Minibinder designs against an F420-dependent methylenetetrahydromethanopterin dehydrogenase

A tyrosine in a loop near the end of the target chain, touched by two binder helices, was the most distinctive residue of this site. The target was F420-dependent methylenetetrahydromethanopterin dehydrogenase from GOM Arc I cluster, possibly just one domain of it. All structures and binding effects described here were computed, and none was measured.

Target sequence: MVKVGFIKMGNIGTSIVIDLLFDEIAQREDSETRTFSSGAKMSKKEASQTEELKGWNPDLVIMISPNAMAPGPVAAREIWKDVPTIVVADGPTKKEGRQKLEDAGFGYIVLTVDPLIGAKREYLDTVEMVNFNADVTKTLAVTGAIRLVQETIDGVIEELKAGKTPTMPHILAKPEKCVEYGGFANPYAKARWI

Starting binder: RLEKILRAAIKTLERIRNDDDDDDDDGDDRASFILIILTLIVGFHNGISYEKAEKMYKKLYDLYKKGQLTEETAIKVVEEFL

Modelled complex:
């Protein structure tokens, strides 16, 4: 039995996909999942609230935020430093931030997939933003990004089930990397190989 | 509304190019993926083929690499393929 905690902090469209993925993981007989969500906020206050999940004793934590180097996500990783943790983040988590995560023993999957990250609300109203995020979810499916995340997390879960110290992933999810995982035709992968 | 998405996405791409981050390839990979996603969304809403969306992507990415991708040039390219 592997307990996987999902900690969402901040507004990031990929969190919807990972939350759905967790529902599928929870259907397995040998795994359980539980989610903490701070909503759109990711300050140090929200980070301290993640301690609600500690009483459940997760074996693995997936932390998602738009920027893993923001104060809240940084504080949350201090709280969770003794639990194997994979950070999922978008492009604001740059090379220096990725190196800090690796040096501290965390895994990461950086998906640079949100074209509107940091956009002000006056560009799109509430419903337009919801529809945009639905579109992004579909693009994550056809580009192979969802399978990349799923197989990466499953690999760590399998190591934990075997009683091993897991090899933490360090992935910058480039388009050509995602296409290696694609279960659907990825129409742009050929352009990058030709 | 598609125009709104394009304008907002171009602002994101401008921030990527103008960032003090001195990574030589990370910015280009971010821009590439963002443009793939953006052109797929344009295709979903306008019923254009993946082949046509790929050509649109390649033109936008070439403009980005040349420092010539703006809200105006992006809209012109998208309109060419619609």
């Amino acid at each position: 039995m592997v307990k996987v905690g999902f900690i969402k902090m901040g507004n990031i469209g990929t969190s919807i996909v990972i939350d759905l993925l967790f529902d599928e993981i929870a259907q397995r007989e040998d795994s359980e999942t539980r989610t903490f969500s701070s909503g759109a906020k990711m300050s140090k206050k929200e980070a301290s609230q993640t301690e609600e999940l500690k009483g459940w004793n997760p074996d693995l934590v997936i932390m998602i935020s738009p920027n893993a180097m923001a104060p809240g996500p940084v504080a949350a990783r201090e709280i969770w430093k003794d639990v194997p943790t994979i950070v999922v983040a978008d492009g604001p988590t740059k090379k220096e931030g990725r190196q800090k995560l690796e040096d501290a023993g965390f895994g990461y999957i950086v998906l640079t997939v949100d074209p509107l990250i940091g956009a002000k609300r006056e560009y799109l109203d509430t419903v337009e933003m919801v529809n945009f995020n639905a579109d992004v979810t579909k693009t994550l499916a056809v580009t192979g990004a969802i399978r990349l995340v799923q197989e990466t997390i499953d690999g760590v879960i399998e190591e934990l089930k075997a009683g091993k110290t897991p090899t933490m992933p360090h992935i910058l999810a480039k388009p050509e990397k995602c296409v290696e995982y694609g279960g659907f035709a990825n129409p742009y992968a050929k352009a990058r190989w030709i | 509304r598609l125009e709104k998405i394009l304008r907002a996405a171009i602002k994101t791409l401008e921030r990527i190019r103008n960032d003090d981050d001195d990574d030589d390839d990370d910015g280009d990979d971010r821009a590439s993926f963002i443009l793939i996603i953006l052109t797929l969304i344009v295709g979903f809403h306008n019923g254009i083929s993946y082949e046509k969306a790929e050509k649109m992507y390649k033109k936008l990415y070439d403009l980005y690499k040349k420092g010539q991708l703006t809200e105006e040039t992006a809209i012109k390219v998208v309109e060419e393929f619609l």

The binder had 82 residues, so every higher number below belongs to the target, including that tyrosine, Y188. Binder helix 1 lay along target P115, Y123 and L124, helix 2 stretched from K94 and R98 to D135, and helix 3 reached Y188. Each design was made from the best binder so far, called the reference, and compared with it.

1. The set T12->S, T39->S and E54->R was predicted to underperform the reference, which was still the starting binder. In helix 1, S12 kept threonine's hydrogen bond to the target P115 backbone but lost the nonpolar contact. S39 in helix 2 dropped its hydrogen bond to Y188, and R54 in helix 3 left Y188 for R192 and W193. Any of these could have contributed.

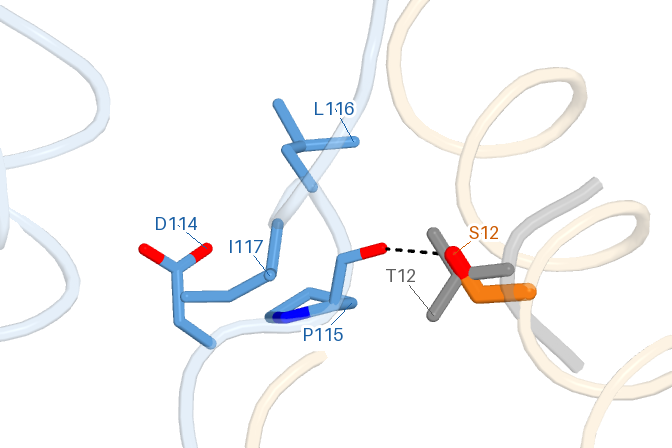
T12->S beside target D114, P115, L116 and I117, with the old side chain gray, the new one orange and target residues blue. Only one of the repeated predictions is pictured each time, with dashes for its possible hydrogen bonds; some don't hold up in repeat predictions, and the text doesn't count them.

2. In modelled binding, the I41->V variant was impaired. This helix 2 isoleucine had touched target F132 and D135, whereas valine reached only D135. Removing a single carbon probably left the side chain too short to meet the aromatic ring.

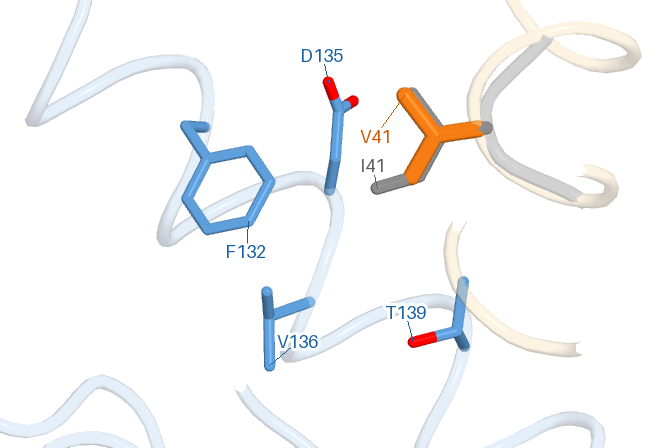
I41->V with target F132, D135, V136 and T139.

3. The expected consequence of K11->R, D21->L, D29->S and A53->R was weakened binding. No reliable bound arrangement emerged, so the new contacts were unknown. In the reference, K11 had rested against target Y123, loop residue D21 had grazed K94, D29 had paired with K174, and A53 had hydrogen-bonded to Y188 through its backbone.

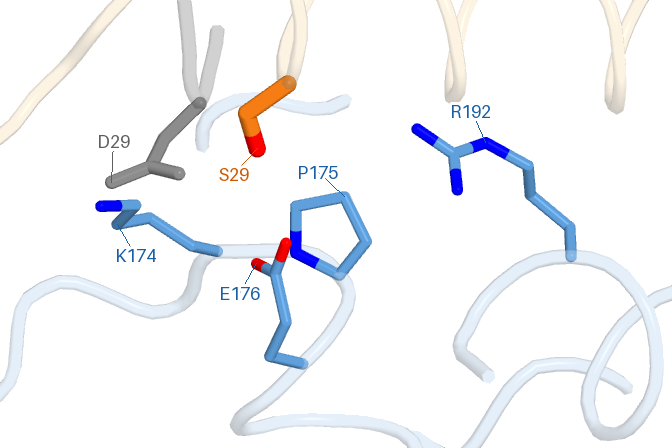
D29->S with target K174, P175, E176 and R192.

4. The binder with F33->L was a weaker predicted hit than the reference. The helix 2 phenylalanine had occupied a pocket lined by target V113, T143, K174, P175 and C178. Leucine touched only T112 and P175, and binder I36 and L40 also lost contacts. The smaller side chain apparently underfilled the pocket.

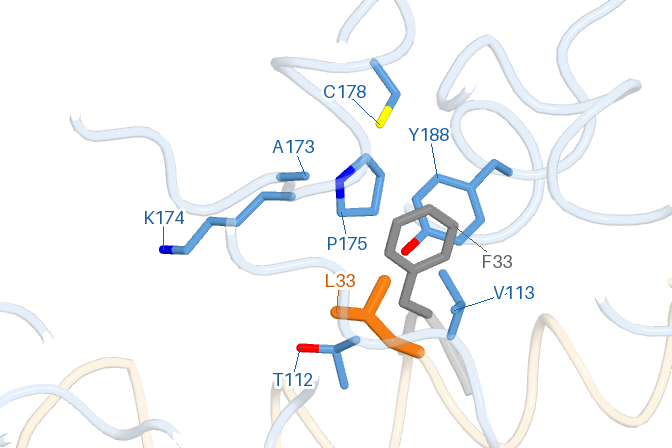
F33->L among target T112, V113, A173, K174, P175, C178 and Y188.

5. Relative to the reference, D23->N, L40->Y, F44->W and H45->Y weakened the computed association. On helix 2, Y40 and W44 both reached target W193, and Y45 kept the hydrogen bond to D135. However, Y40 gave up Y188 and loop residue N23 let go of K95. The larger rings found new surface without a net benefit for this set.

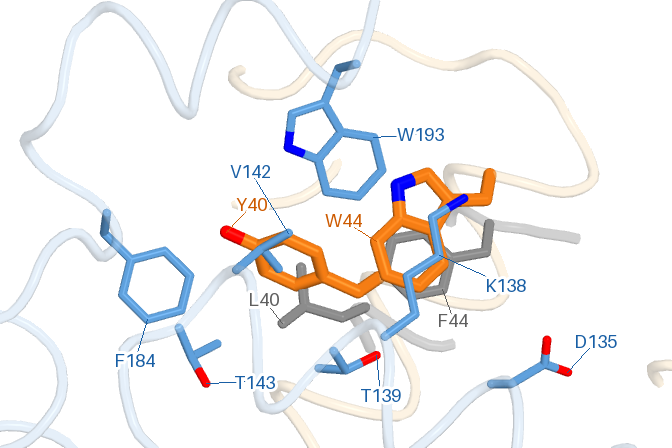
L40->Y and F44->W near target D135, K138, T139, V142, T143 and W193.

6. Incorporating D19->E, D23->T, D29->Q and R30->Q was predicted to boost affinity, and this design became the reference. In helix 2, R30 had held a positive charge close to target K94, where neutral Q30 formed a hydrogen bond instead. Q29 traded a salt bridge with K174 for a hydrogen bond to T112 and contact with L172, while still touching K174. E19 and T23 lost the aspartates' links to K94 and K95. Relief of charge repulsion was a plausible cause, though no edit was tested alone.

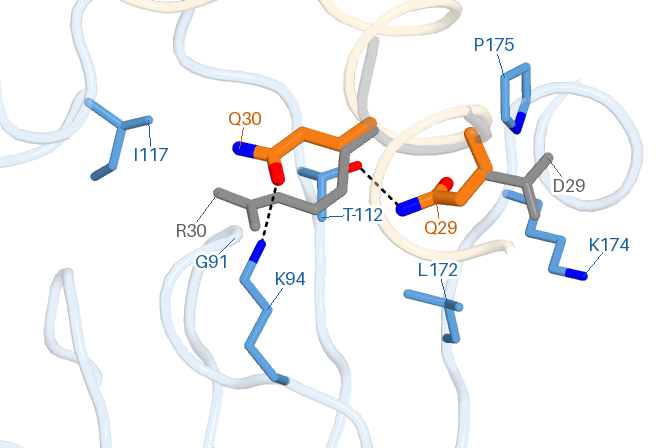
R30->Q and D29->Q near target G91, K94, T112, L172 and K174.

7. The edit T12->M fell far short of the reference in the prediction. Threonine had hydrogen-bonded to the target P115 backbone and rested against that proline, while methionine merely brushed G118. Binder I5, A8 and R15 lost contacts too, suggesting that a long side chain with no hydroxyl unseated helix 1.

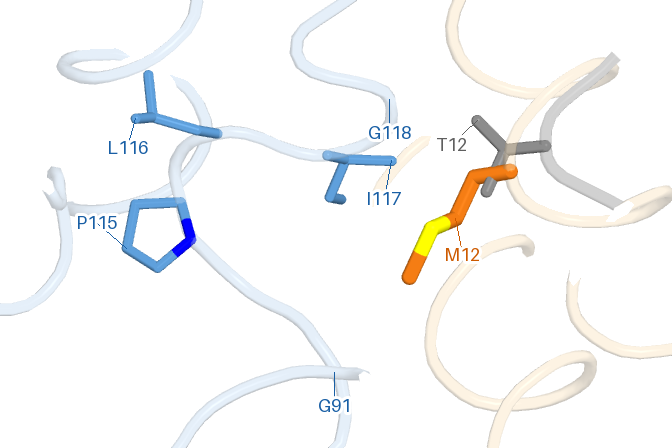
T12->M with target G91, P115, L116, I117 and G118.

8. For the R17->Y variant, modelled binding was improved, and the edit was carried forward. Neither side chain at this helix 1 position made lasting contact with the target. Nearby, binder A9 gained P115 and A8 lost L116, an exchange that did not clearly explain the result.

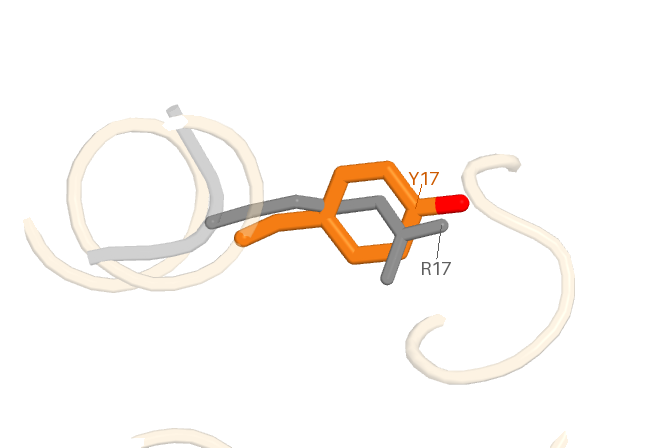
R17->Y, with no target residue close enough to be drawn.

9. Combining E19->I, D25->F, Q29->M and Y61->I led to greatly weakened predicted binding. In the current reference, E19 and loop residue D25 had formed salt bridges with target K94 and K174. Both bridges vanished, although F25 lay against L172 and K174. M29 lost K174, I61 in helix 3 reached P175, and the binder shifted. Nonpolar side chains seemed a poor exchange for polar ones beside these lysines.

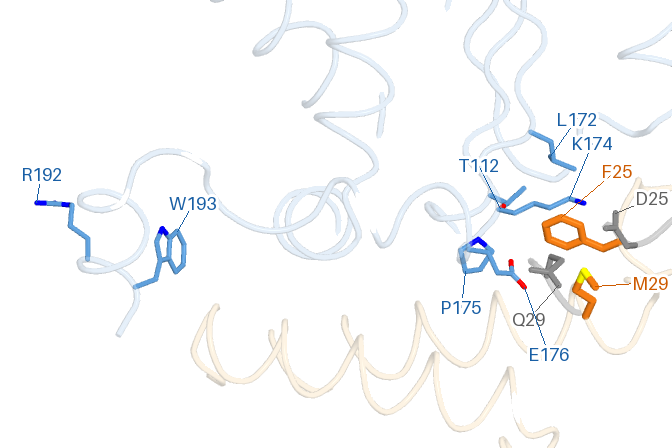
Q29->M and D25->F near target T112, L172, K174, P175 and E176.

10. With A8->M, A9->R and D20->E, the binder was a weaker computed hit. M8 spread from target Y123 to G118, A119, L124 and F132, while R9 left P115 for F132 and the I117 backbone. Loop position 20 stayed clear of the target. The binder moved, and T12 and R15 lost their hydrogen bonds to the target backbone, perhaps because the added bulk displaced helix 1.

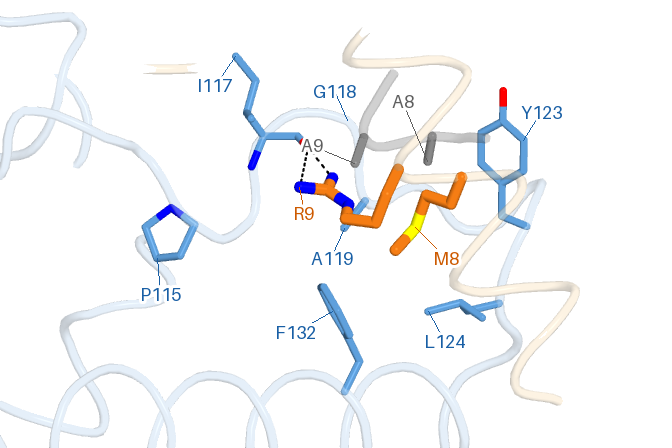
A8->M and A9->R with target P115, I117, G118, A119, Y123, L124 and F132.

11. Against the reference, I37->Y greatly weakened the predicted association. Isoleucine in the middle of helix 2 had fitted among target V113, P115 and T139. Tyrosine added T112 and T143 but abandoned P115. Binder T12 also lost its hydrogen bond to P115, and F33 lost V113, so the ring was probably too large for this shared space.

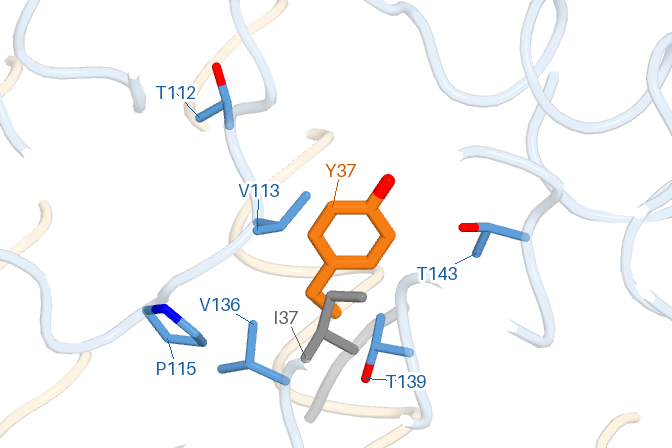
I37->Y among target T112, V113, P115, V136, T139 and T143.

12. Introducing A8->W, Q30->S, I36->Y and L38->V was expected to reduce affinity sharply. The complex could not be modelled with confidence, leaving the cause unresolved. All the replaced residues had touched the target: A8 at Y123, Q30 at T112, I36 at P175 and Y188, and L38 at P115.

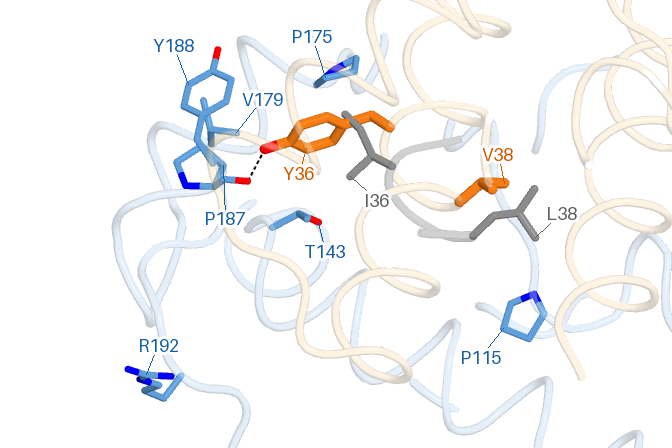
I36->Y and L38->V near target P115, T143, P175, V179, P187 and Y188.

13. The set D26->E, F33->W and V78->L was predicted to outperform the reference and replaced it. W33 retained phenylalanine's pocket contacts, added target T112 and A145, and hydrogen-bonded to the A173 backbone, which phenylalanine's ring could not do. E26 in helix 2 kept the links to K95 and R98 and also touched K94. Position 78 in helix 4 remained off the interface. A fuller pocket would fit the leucine result in design 4, but tryptophan's share was not isolated.

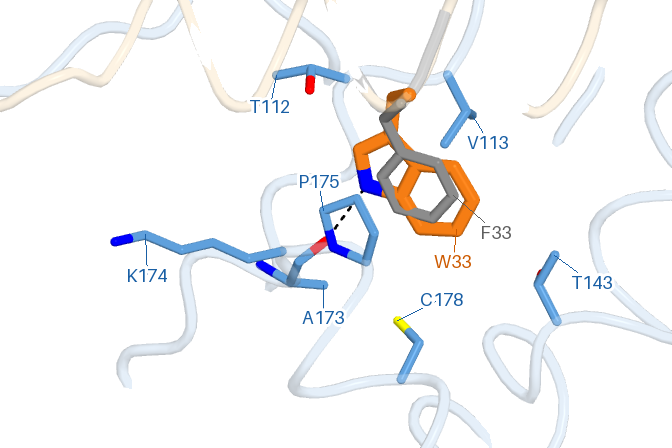
F33->W among target T112, V113, T143, A173, K174, P175 and C178.

14. The E54->R variant showed impaired binding in the model. Glutamate had lain against target Y188, and arginine moved to W193, much as in design 1. Since this edit came alone, it suggested that Y188 was the more useful partner, although the charge reversal may also have mattered.

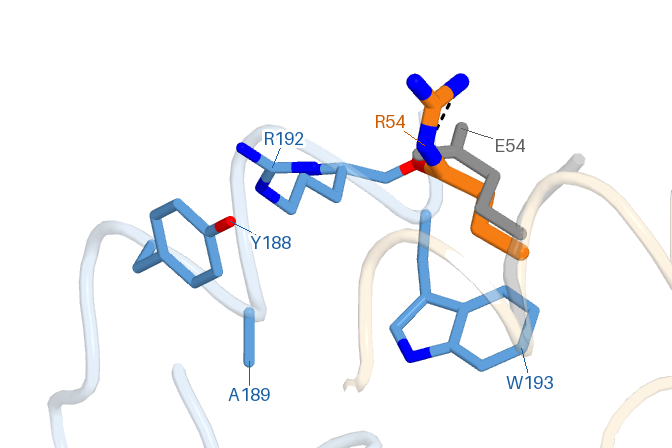
E54->R with target Y188, A189, R192 and W193.

15. The computed consequence of A9->R, T12->A and Y57->H was much weaker binding. A12 had no hydroxyl to bond to the target P115 backbone, and R9, like the alanine before it, only skimmed that loop. Binder K11, R15 and E26 lost hydrogen bonds as well. H57 in helix 3 gained one to Y188, but the set still fared poorly.

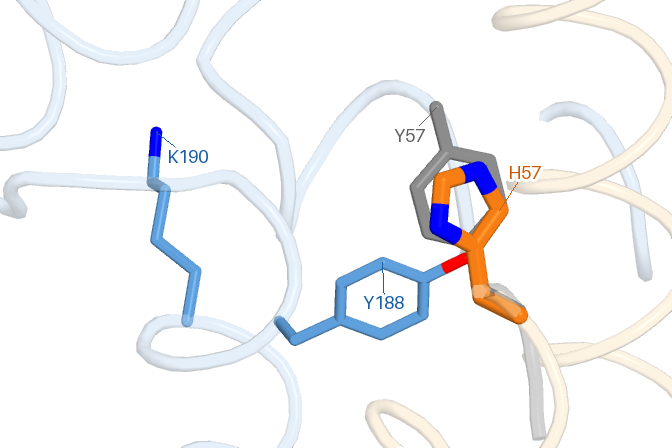
Y57->H with target Y188 and K190.

16. The binder with Y57->H alone was a far weaker predicted hit. Neither residue held a stable target contact here, and the loss of binder L40's contact with V142 hardly explained so large a drop. Tyrosine may have supported the binder's own fold. This also meant that design 15 could not be blamed simply on its helix 1 edits.

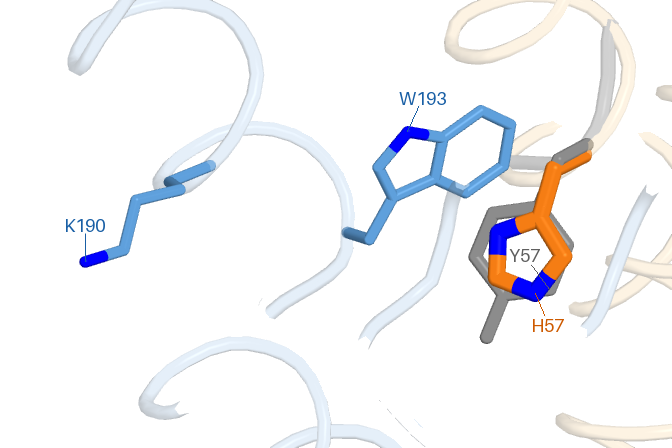
Y57->H with target K190 and W193.

17. Relative to the reference, D20->E left the predicted association about the same and was not kept. Both acidic side chains at this loop position stayed out of contact with the target. Binder D25 lost its salt bridge to K174, with no evident cost.

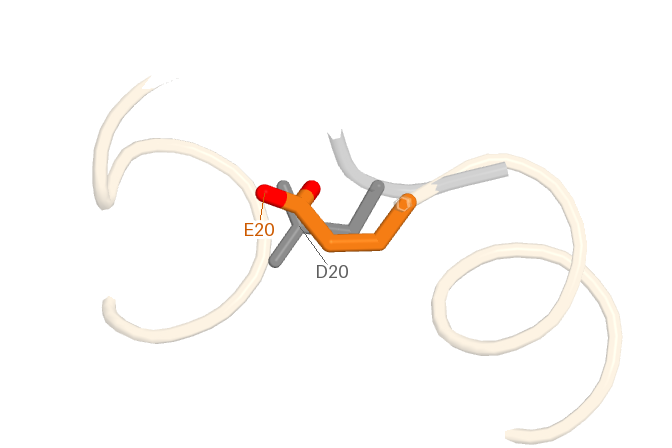
D20->E, with no target residue near enough to be drawn.

Design 13 was the best overall, with a confidently modelled interface and far better predicted binding than the start. It carried R17->Y, D19->E, D23->T, D26->E, D29->Q, R30->Q, F33->W and V78->L.

Final binder: RLEKILRAAIKTLERIYNEDDDTDDEGDQQASWILIILTLIVGFHNGISYEKAEKMYKKLYDLYKKGQLTEETAIKVLEEFL

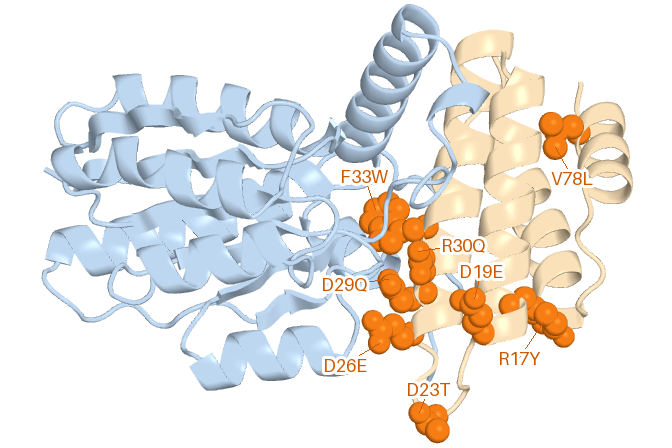
The whole final complex, with the target pale blue, the binder pale orange and side chains that differ from the start as orange spheres.

The predictions favored an interface carried by binder helix 2. It needed a large aromatic at 33 for the pocket between target V113 and P175, isoleucine at 37 against P115, and isoleucine at 41 to reach F132. The best design also surrounded target Y188 with I36, T39, L40, A53 and E54. Near target K94, R98 and K174, it used acidic or neutral polar side chains: D25, E26, Q29 and Q30.

In helix 1, the predictions favored T12 bonded to the target P115 backbone and, less certainly, alanines at 8 and 9. Tyrosine was preferred at 17 and 57 despite making no lasting target contact. The edits to avoid were smaller side chains at 33 or 41, bulk at 12 or 37, arginine at 54 and histidine at 57. Combined edits also argued, more tentatively, against a positive charge beside K94 and against nonpolar replacements facing the target's lysines.